# Side-chain replacements in a minibinder against Hda

The binder covered the beta strands of Hda, a DnaA regulatory inactivator from the Klebsiella/Raoultella group, together with adjoining loops and a neighbouring helical surface. One binder strand paired with a target strand on each side, while the binder's first two helices lay across nearby hydrophobic and charged side chains.

Target sequence: MGYVPLDKRTWFVPEVLEGMEQLSLVCIDNIECAAGDEPWEMAIFNLYNRILESGKTRLLITGDSPPRQLNLGLADLASRLDWGQIYKLQPLSDEDKLQALQLRARLRGFEMPEDVCRFLLKRLDREMRSLFMTLDQLDRASITAQRKLTIPFVKEILKL

Starting binder: EIEIPLSFTEEILEKLLEEFLDSGGRSPRVASALIRLLVRAKNGKSISPSAIILYIDPKDEEEE

A model of the two together, with the target as the first chain:
């Protein structure tokens, strides 16, 4: 899997895209950040073409606008993106955030009960980064205390 | 009648969400995208193309 965070594109060079068409999955995040950056736009366009030719790779591209409303300097890139399947995404609902918290806990190897997740969403900042930081704190506390996460235990840890 | 074998399956979307969450420093934009696609896949809706472009209106992003 390849992941390309274009909001951090100054941390690496466009040539990192070489050979990514041999991967099964490539994610290009925040494509609006590369708008007007000719080396990056050209590299992305060439990668898209190599993926189409290889037929091996799934490509996921994220941005803040539909392709035609990006201020891309390379018209060939804008045209190529417009041929993909385009989805406008809605903000996360509270149920979506609950699913994200439970999935994150499962990936860390522990269970986050639904009632604890709903309690956190009700009492804390609903921003996902803050919620994930809280989840990390609860995980460490649960391991140290060798206790399962319950609402009373969570209140104790977070001093609520 | 030849089917395209590559699609965004539930398994692939879960792996992508796992990698995104483990990388840490991303806004909820990508998490929202992946969760929405995952819900769509779990509800039996096909996500068949090999290239998907997702966007979030900056106005909607500010509400998160």
């Amino acid at each position: 899997m390849g992941y390309v965070p274009l909001d951090k594109r100054t941390w690496f060079v466009p040539e990192v895209l070489e050979g990514m068409e041999q991967l099964s999955l490539v994610c290009i995040d925040n494509i609006e950040c590369a708008a007007g950056d000719e080396p990056w736009e050209m590299a992305i366009f060439n990668l898209y073409n190599r993926i189409l030719e290889s037929g091996k790779t799934r490509l996921l591209i994220t941005g803040d606008s539909p392709p035609r409303q990006l201020n891309l300097g390379l018209a060939d890139l804008a045209s190529r993106l417009d041929w993909g399947q385009i989805y406008k995404l809605q903000p996360l609902s509270d149920e979506d955030k609950l699913q994200a918290l439970q999935l994150r806990a499962r990936l860390r190897g522990f269970e986050m009960p639904e009632d604890v997740c709903r309690f956190l969403l009700k009492r804390l900042d609903r921003e996902m980064r803050s919620l994930f930081m809280t989840l990390d704190q609860l995980d460490r506390a649960s391991i140290t205390a060798q206790r399962k996460l319950t609402i009373p235990f969570v209140k104790e840890i977070l001093k609520l | 009648e030849i089917e395209i074998p590559l699609s965004f399956t539930e398994e692939i979307l879960e792996k992508l969400l796992e990698e995104f969450l483990d990388s840490g420093g991303r806004s909820p934009r990508v998490a929202s995208a992946l969760i929405r696609l995952l819900v769509r896949a779990k509800n039996g809706k096909s996500i068949s193309p090999s290239a998907i472009i997702l966007y979030i209106d900056p106005k909607d992003e500010e509400e998160e």

All structures and binding changes came from computational prediction, and none was measured. Each mutant was built on and compared with the parent, the best design up to that point. Replacements were carried forward only where stated.

## The helices, strand and tail

Glu14Met+Leu17Ile altered the binder's first helix, where Glu14 had no persistent contact and Leu17 rested on target Leu103. The pair was predicted to leave binding about the same. The mutant could not be placed reliably, so its contacts were unknown.

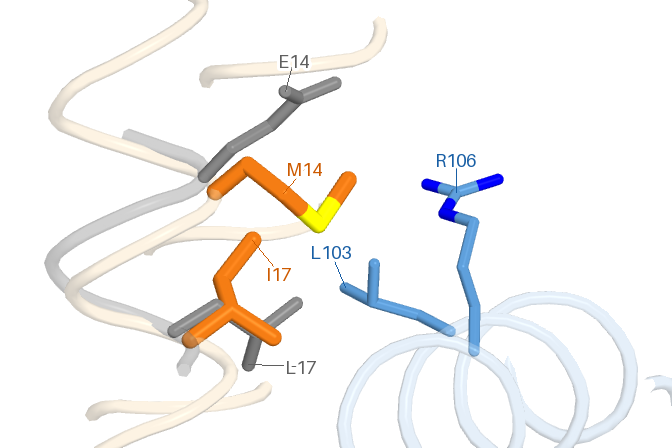
Glu14Met+Leu17Ile overlaid on the parent's pose, with old side chains in gray, new ones in orange, and target Leu103 and Arg106 in blue. Dashes in these pictures mark polar contacts in a single prediction; a bond that most other predictions lack is treated as absent in the text.

In Glu18Val+Glu19Trp+Ile53Met, the original glutamates grazed target Leu107 and Met1, respectively, and the strand's Ile53 lay against target Ile61, Pro67, Leu81 and Ile86. The combination was predicted to be neutral, and its position on Hda was too uncertain to interpret.

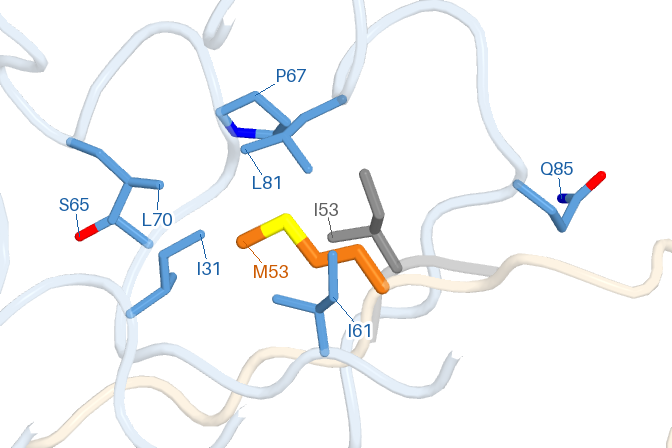
Ile53Met among target Ile61, Pro67, Leu70 and Leu81.

Glu64Gln neutralized the terminal side chain, at a residue that touched target Pro91 and hydrogen-bonded to the target backbone at Leu92. It was expected neither to help nor to hurt. No dependable arrangement of the complex emerged.

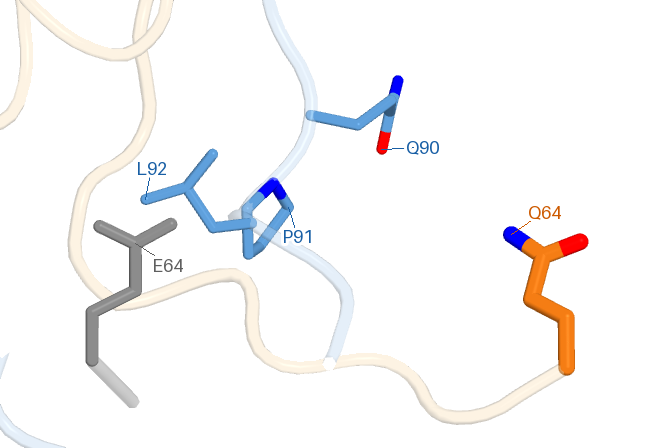
Glu64Gln overlaid on the parent's pose near target Gln90, Pro91 and Leu92.

Glu19Asp+Pro28Ala+Val30Tyr spanned the first two helices. Glu19 and Pro28 brushed target Met1 and Glu127, respectively, and Val30 contacted target Asp29. This mutant was predicted to impair binding. Tyrosine may have been too bulky at position 30, but no reliable structure supported that inference.

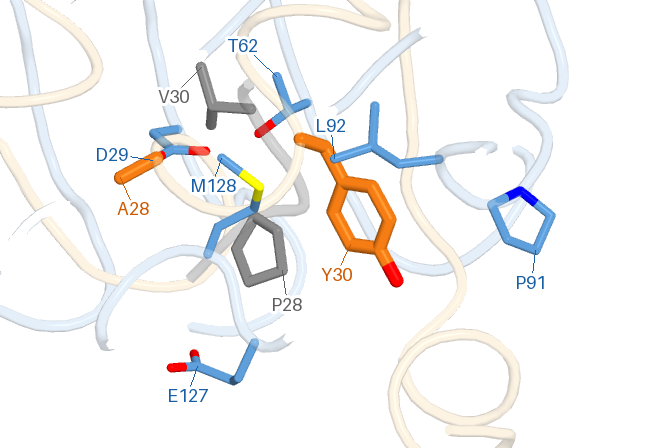
Pro28Ala+Val30Tyr overlaid on the parent's pose near target Asp29, Thr62 and Glu127.

Asp22Tyr+Leu37Tyr+Asp60Ile replaced helix residues that lightly touched target Arg104 and Leu60, and a short-helix aspartate resting on target Pro91. The set was expected to hurt. With its placement uncertain, the cause remained unresolved.

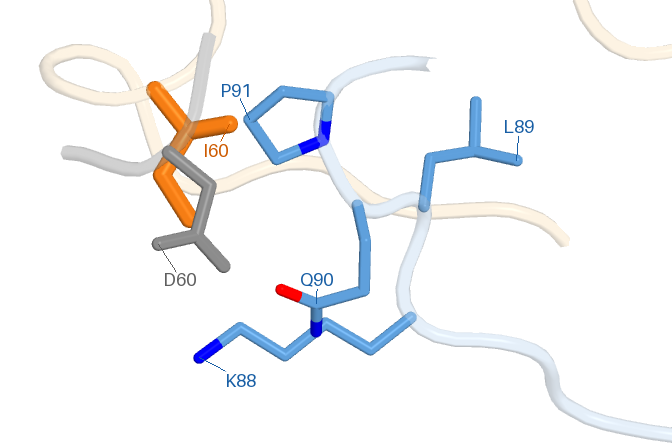
Asp60Ile beside target Lys88 through Pro91.

## The paired strand and its neighbours

Ile53Tyr+Leu54Ala changed the middle of the binder strand. Ile53 occupied the pocket around target Ile61 and Pro67, while Leu54 met target Leu60, Tyr87 and Leu89. The pair was predicted to improve binding and became the parent. Tyr53 additionally reached target Ile31, Gly63, Pro66 and Leu70 and hydrogen-bonded to the backbone of target Ser65. Ala54 retained its packing against target Leu89, and both positions kept their backbone pairing. Fuller occupation of the pocket, with a polar anchor, was a plausible reason, although neither replacement was tested alone.

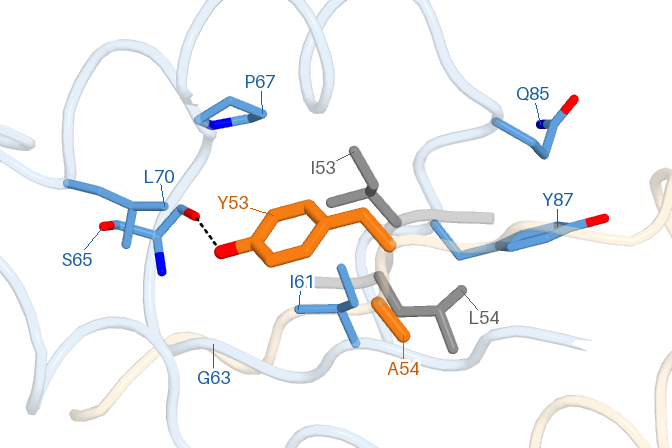
Ile53Tyr+Leu54Ala with target Ile61, Ser65, Pro67, Leu70 and Tyr87.

Val30Met lengthened the second-helix side chain next to target Asp29. It was predicted to be helpful and was kept. Met30 contacted target Cys27, Leu60 and Thr62 as well as Asp29, suggesting that a flexible, unbranched chain could cover strand surface beyond valine's reach.

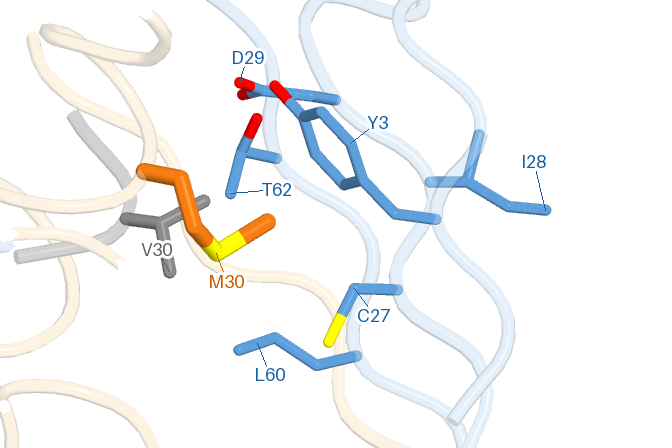
Val30Met near target Cys27, Asp29, Leu60 and Thr62.

Glu18Lys+Ile56Met reversed a charge that skimmed target Arg104 and replaced a strand residue that paired with target Gly63 and leaned on target Leu89. Predicted binding improved, and both were carried forward. Met56 kept those contacts and added target Pro91, whereas Lys18 only grazed target Leu107. Either the extra packing or the removal of negative charge near an arginine could have contributed.

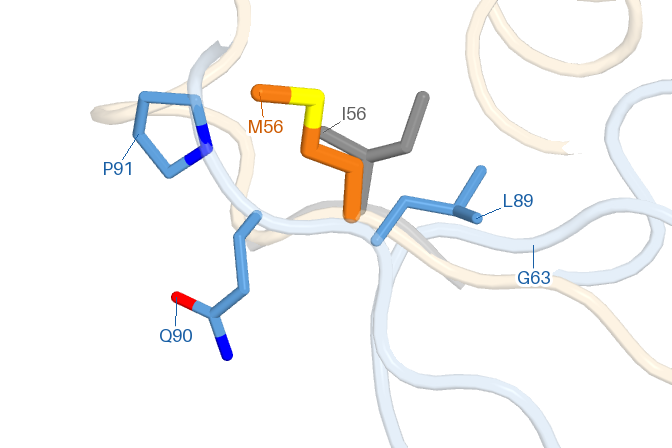
Ile56Met with target Gly63, Leu89 and Pro91.

Val39Phe placed a ring on the second helix where valine touched target Asp96. It was predicted to be harmless but brought no clear gain, and the parent stood. Phe39 also reached target Gln99 and Ala100, so wider contact alone did not ensure a better prediction.

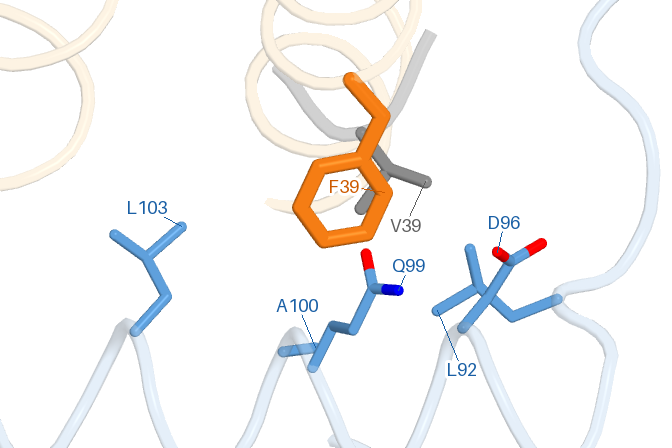
Val39Phe facing target Asp96, Gln99 and Ala100.

## The N-terminal loop and the rim

Phe8Trp+Arg36Gln+Glu64Gln affected separate regions. The loop residue Phe8 lay on target Leu25, Arg58, Leu59 and Leu60. Arg36 contacted target Leu89 and Leu92 and hydrogen-bonded to the backbone of target Gln90, while Glu64 made only glancing contacts. The mutant was expected to help and became the parent. Trp8 and Gln36 kept the same partners, and Gln64 hydrogen-bonded to the backbone of target Leu92. The larger ring may have covered its patch better, but credit could not be assigned; Glu64Gln alone had been neutral in the starting design.

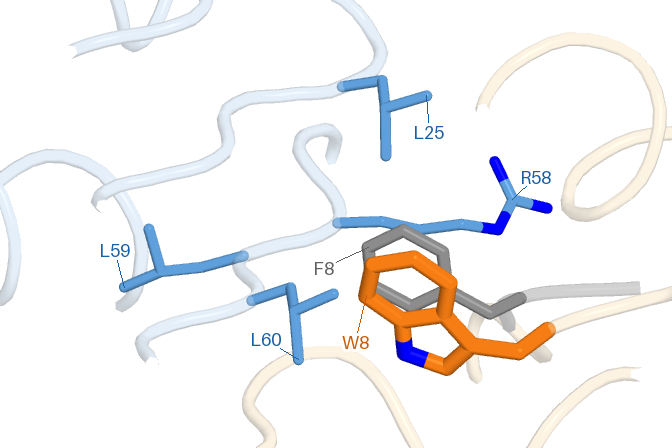
Phe8Trp against target Leu25, Arg58, Leu59 and Leu60.

Trp8Asn+Glu19Leu exchanged that ring for a small amide and replaced the glutamate lying on target Met1. The pair was predicted to be harmful. Leu19 still touched target Met1, but Asn8 had no stable partner, and binder Ser7 lost its backbone hydrogen bond to target Arg58. Loss of the loop's aromatic anchor was the likelier cause.

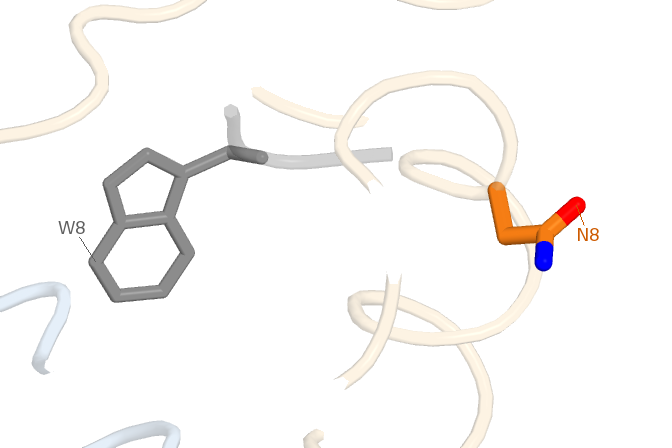
Trp8Asn with the parent overlaid on the mutant's pose and no target residue near enough to draw.

Glu63Lys reversed a charge in the short third helix, in marginal contact with target Pro91. Predicted binding hardly changed. Lys63 made no lasting contact, consistent with a peripheral position.

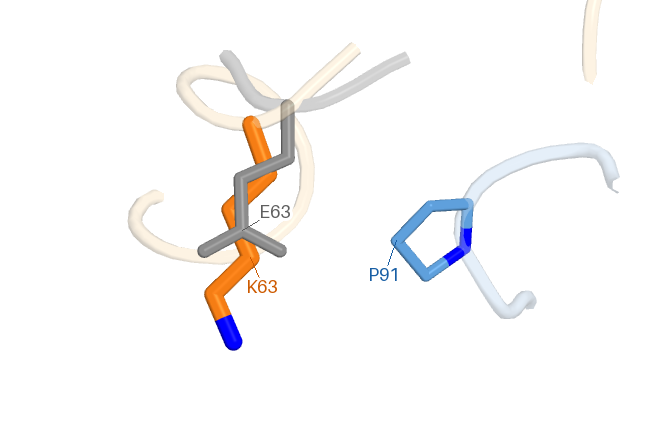
Glu63Lys near target Pro91.

Val39Phe was tried again in the current parent, where valine only skimmed target Asp96 and Gln99. Here it was predicted to improve binding and was retained. Phe39 settled against both residues, and binder Glu63 gained contact with target Pro91. The ring may have closed a gap present in this parent, though the contacts did not fully explain the differing outcomes.

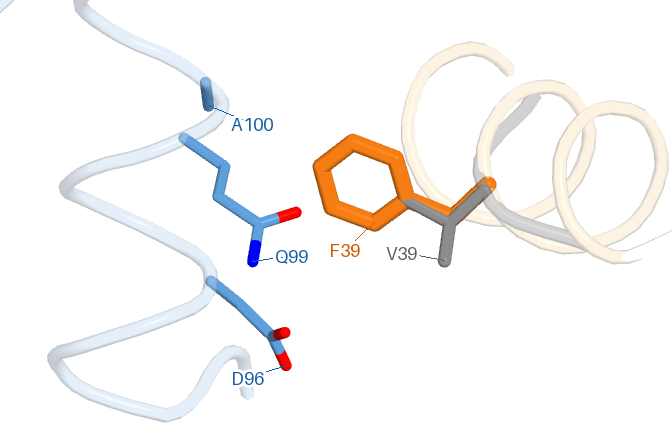
Val39Phe beside target Asp96, Gln99 and Ala100.

## The strand and the loop leading into it

In Leu34Ile+Ile47Leu+Tyr55His, Leu34 and Ile47 lightly touched target Leu60 and Tyr87, respectively, while Tyr55 spanned target Gly63 to Pro66 and Ile86 to Lys88. The set was predicted to be harmless, without benefit. Ile34 remained marginal, Leu47 packed against target Tyr87, and His55 kept its backbone pairing and its packing with target Ser65, Pro66 and Lys88. A smaller ring may have sufficed, or Leu47 may have compensated.

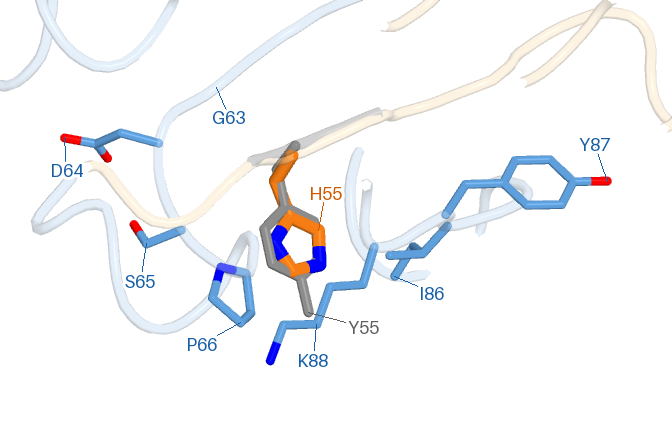
Tyr55His with target Ser65, Pro66, Tyr87 and Lys88.

Ser50Asp added a charge just before the strand, where serine's backbone paired with target Leu59. Little effect on binding was predicted. Asp50 lost that bond and merely brushed target Gln85; new packing elsewhere, including binder Ser48 against target Gln85, possibly offset the loss.

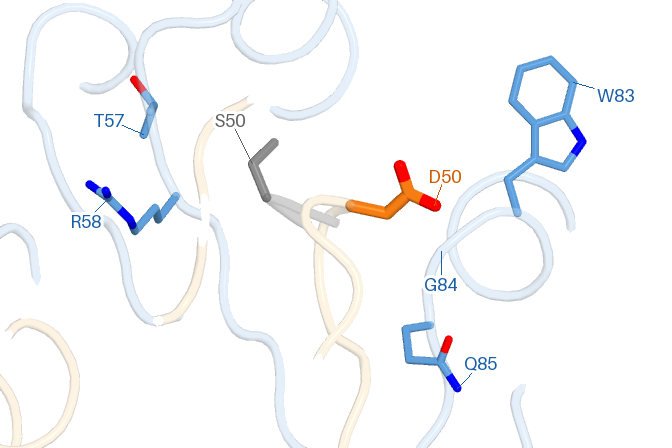
Ser50Asp near target Thr57, Arg58 and Gln85.

Ala31Ile+Ala51Val+Ile52Leu changed the second helix and the start of the strand. Binder Ala31 had no regular partner, and Ala51 touched target Tyr48 and paired with target Gln85. Ile52 paired with target Leu59 and Ile61 and contacted target Leu60 and Tyr87. The combination was predicted to be helpful and was adopted. Binder Ile31 reached target Arg129, Val51 lay against target Tyr48 and Leu59 without the earlier backbone bond, and binder Leu52 kept only its backbone pairing. Added nonpolar bulk at the former alanines plausibly outweighed the losses.

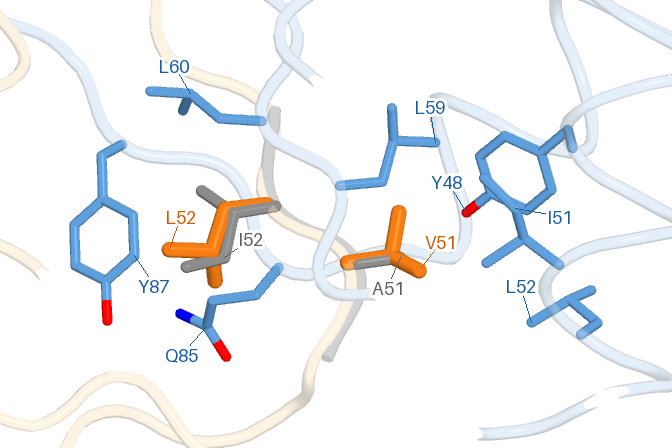
Ala51Val+Ile52Leu with target Tyr48, Leu59, Leu60 and Tyr87.

Phe20Val+Tyr55Val+Gln64Pro replaced a first-helix ring on target Tyr3, the strand ring between target Pro66 and Lys88, and a tail residue loosely near target Pro91. It was predicted to impair binding. Val20 and Pro64 made only slight contacts. Val55 preserved its backbone pairing but packed against just target Ser65 and Pro66. Reduced aromatic coverage at either site was a likely cause.

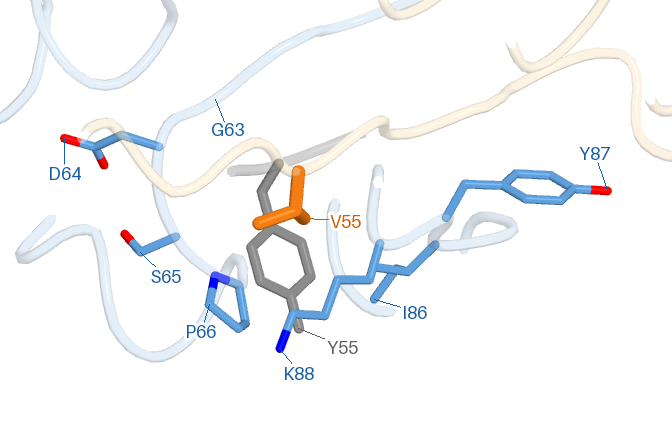
Tyr55Val among target Ser65, Pro66, Ile86 and Lys88.

## The helix faces and adjoining loops

Leu17Phe+Ser50Asn replaced a leucine that grazed target Leu103 and Leu107 and the serine paired with target Leu59. The pair was expected to make little difference. Phe17 engaged target Leu103, Arg104, Leu107 and Phe132, while Asn50 kept the pairing, contacted target Arg58 and hydrogen-bonded to the backbone of target Thr57. Binder Glu14 and Tyr53 lost some packing, but the contacts did not clearly explain the lack of gain.

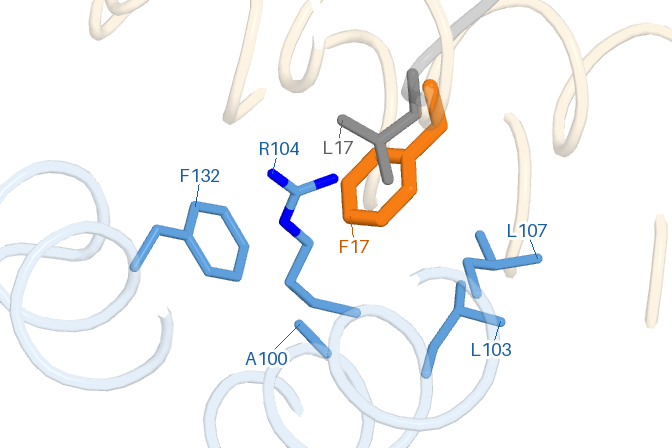
Leu17Phe facing target Leu103, Arg104, Leu107 and Phe132.

Ser7Thr+Met30Asp altered the loop residue whose backbone bonded to target Arg58 and the methionine lying on target Tyr3, Cys27 and Asp29. This mutant was predicted to impair binding severely. Thr7 kept the bond. Asp30 hydrogen-bonded to target Tyr3 but brought its negative charge close to target Asp29, so repulsion and lost nonpolar packing probably explained the decline.

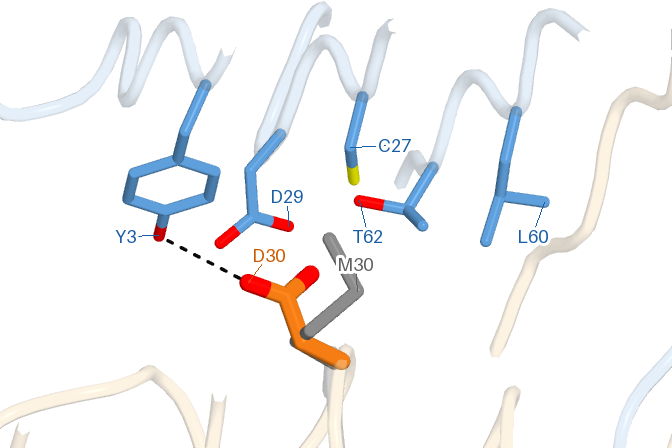
Met30Asp beside target Tyr3, Cys27 and Asp29.

## The whole interface

The best design was the parent established by Ala31Ile+Ala51Val+Ile52Leu, which also carried Phe8Trp, Glu18Lys, Val30Met, Arg36Gln, Val39Phe, Ile53Tyr, Leu54Ala, Ile56Met and Glu64Gln. It was predicted to bind far better than the starting design, with a confidently modelled interface.

Final binder: EIEIPLSWTEEILEKLLKEFLDSGGRSPRMISALIQLLFRAKNGKSISPSVLYAYMDPKDEEEQ

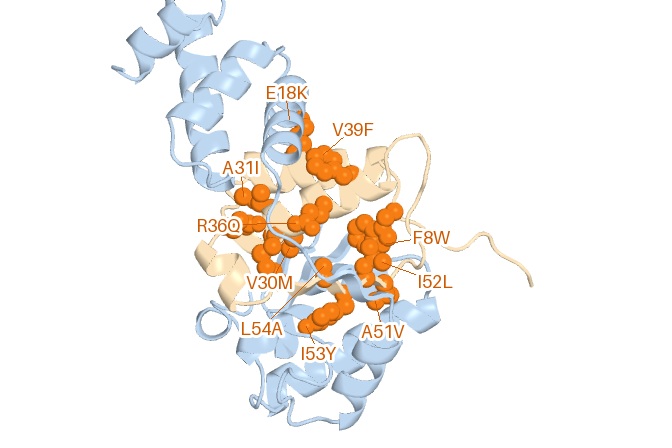
The final complex, with Hda in pale blue, the binder in pale orange and side chains that differ from the start as orange spheres.

The predictions favored a binder whose residues 50 to 56 paired through their backbone with target Leu59 to Gly63 on one side and target Gln85 to Leu89 on the other. Along that strand, they favored tyrosine at 53 together with alanine at 54, and were consistent with a need for a ring at 55. Val51, Leu52 and Met56, like binder Ile31, were supported only as parts of combinations.

Beyond the strand, the predictions favored a large aromatic residue at binder position 8 and a flexible nonpolar one at 30, where methionine helped on its own. Phenylalanine at 39 helped in only one of two parents, and single charge changes at 63 and 64 mattered little. The changes to avoid, inferred from combined replacements, were small side chains in place of the rings at 8, 20 and 55 and, above all, a negative charge at 30 beside target Asp29.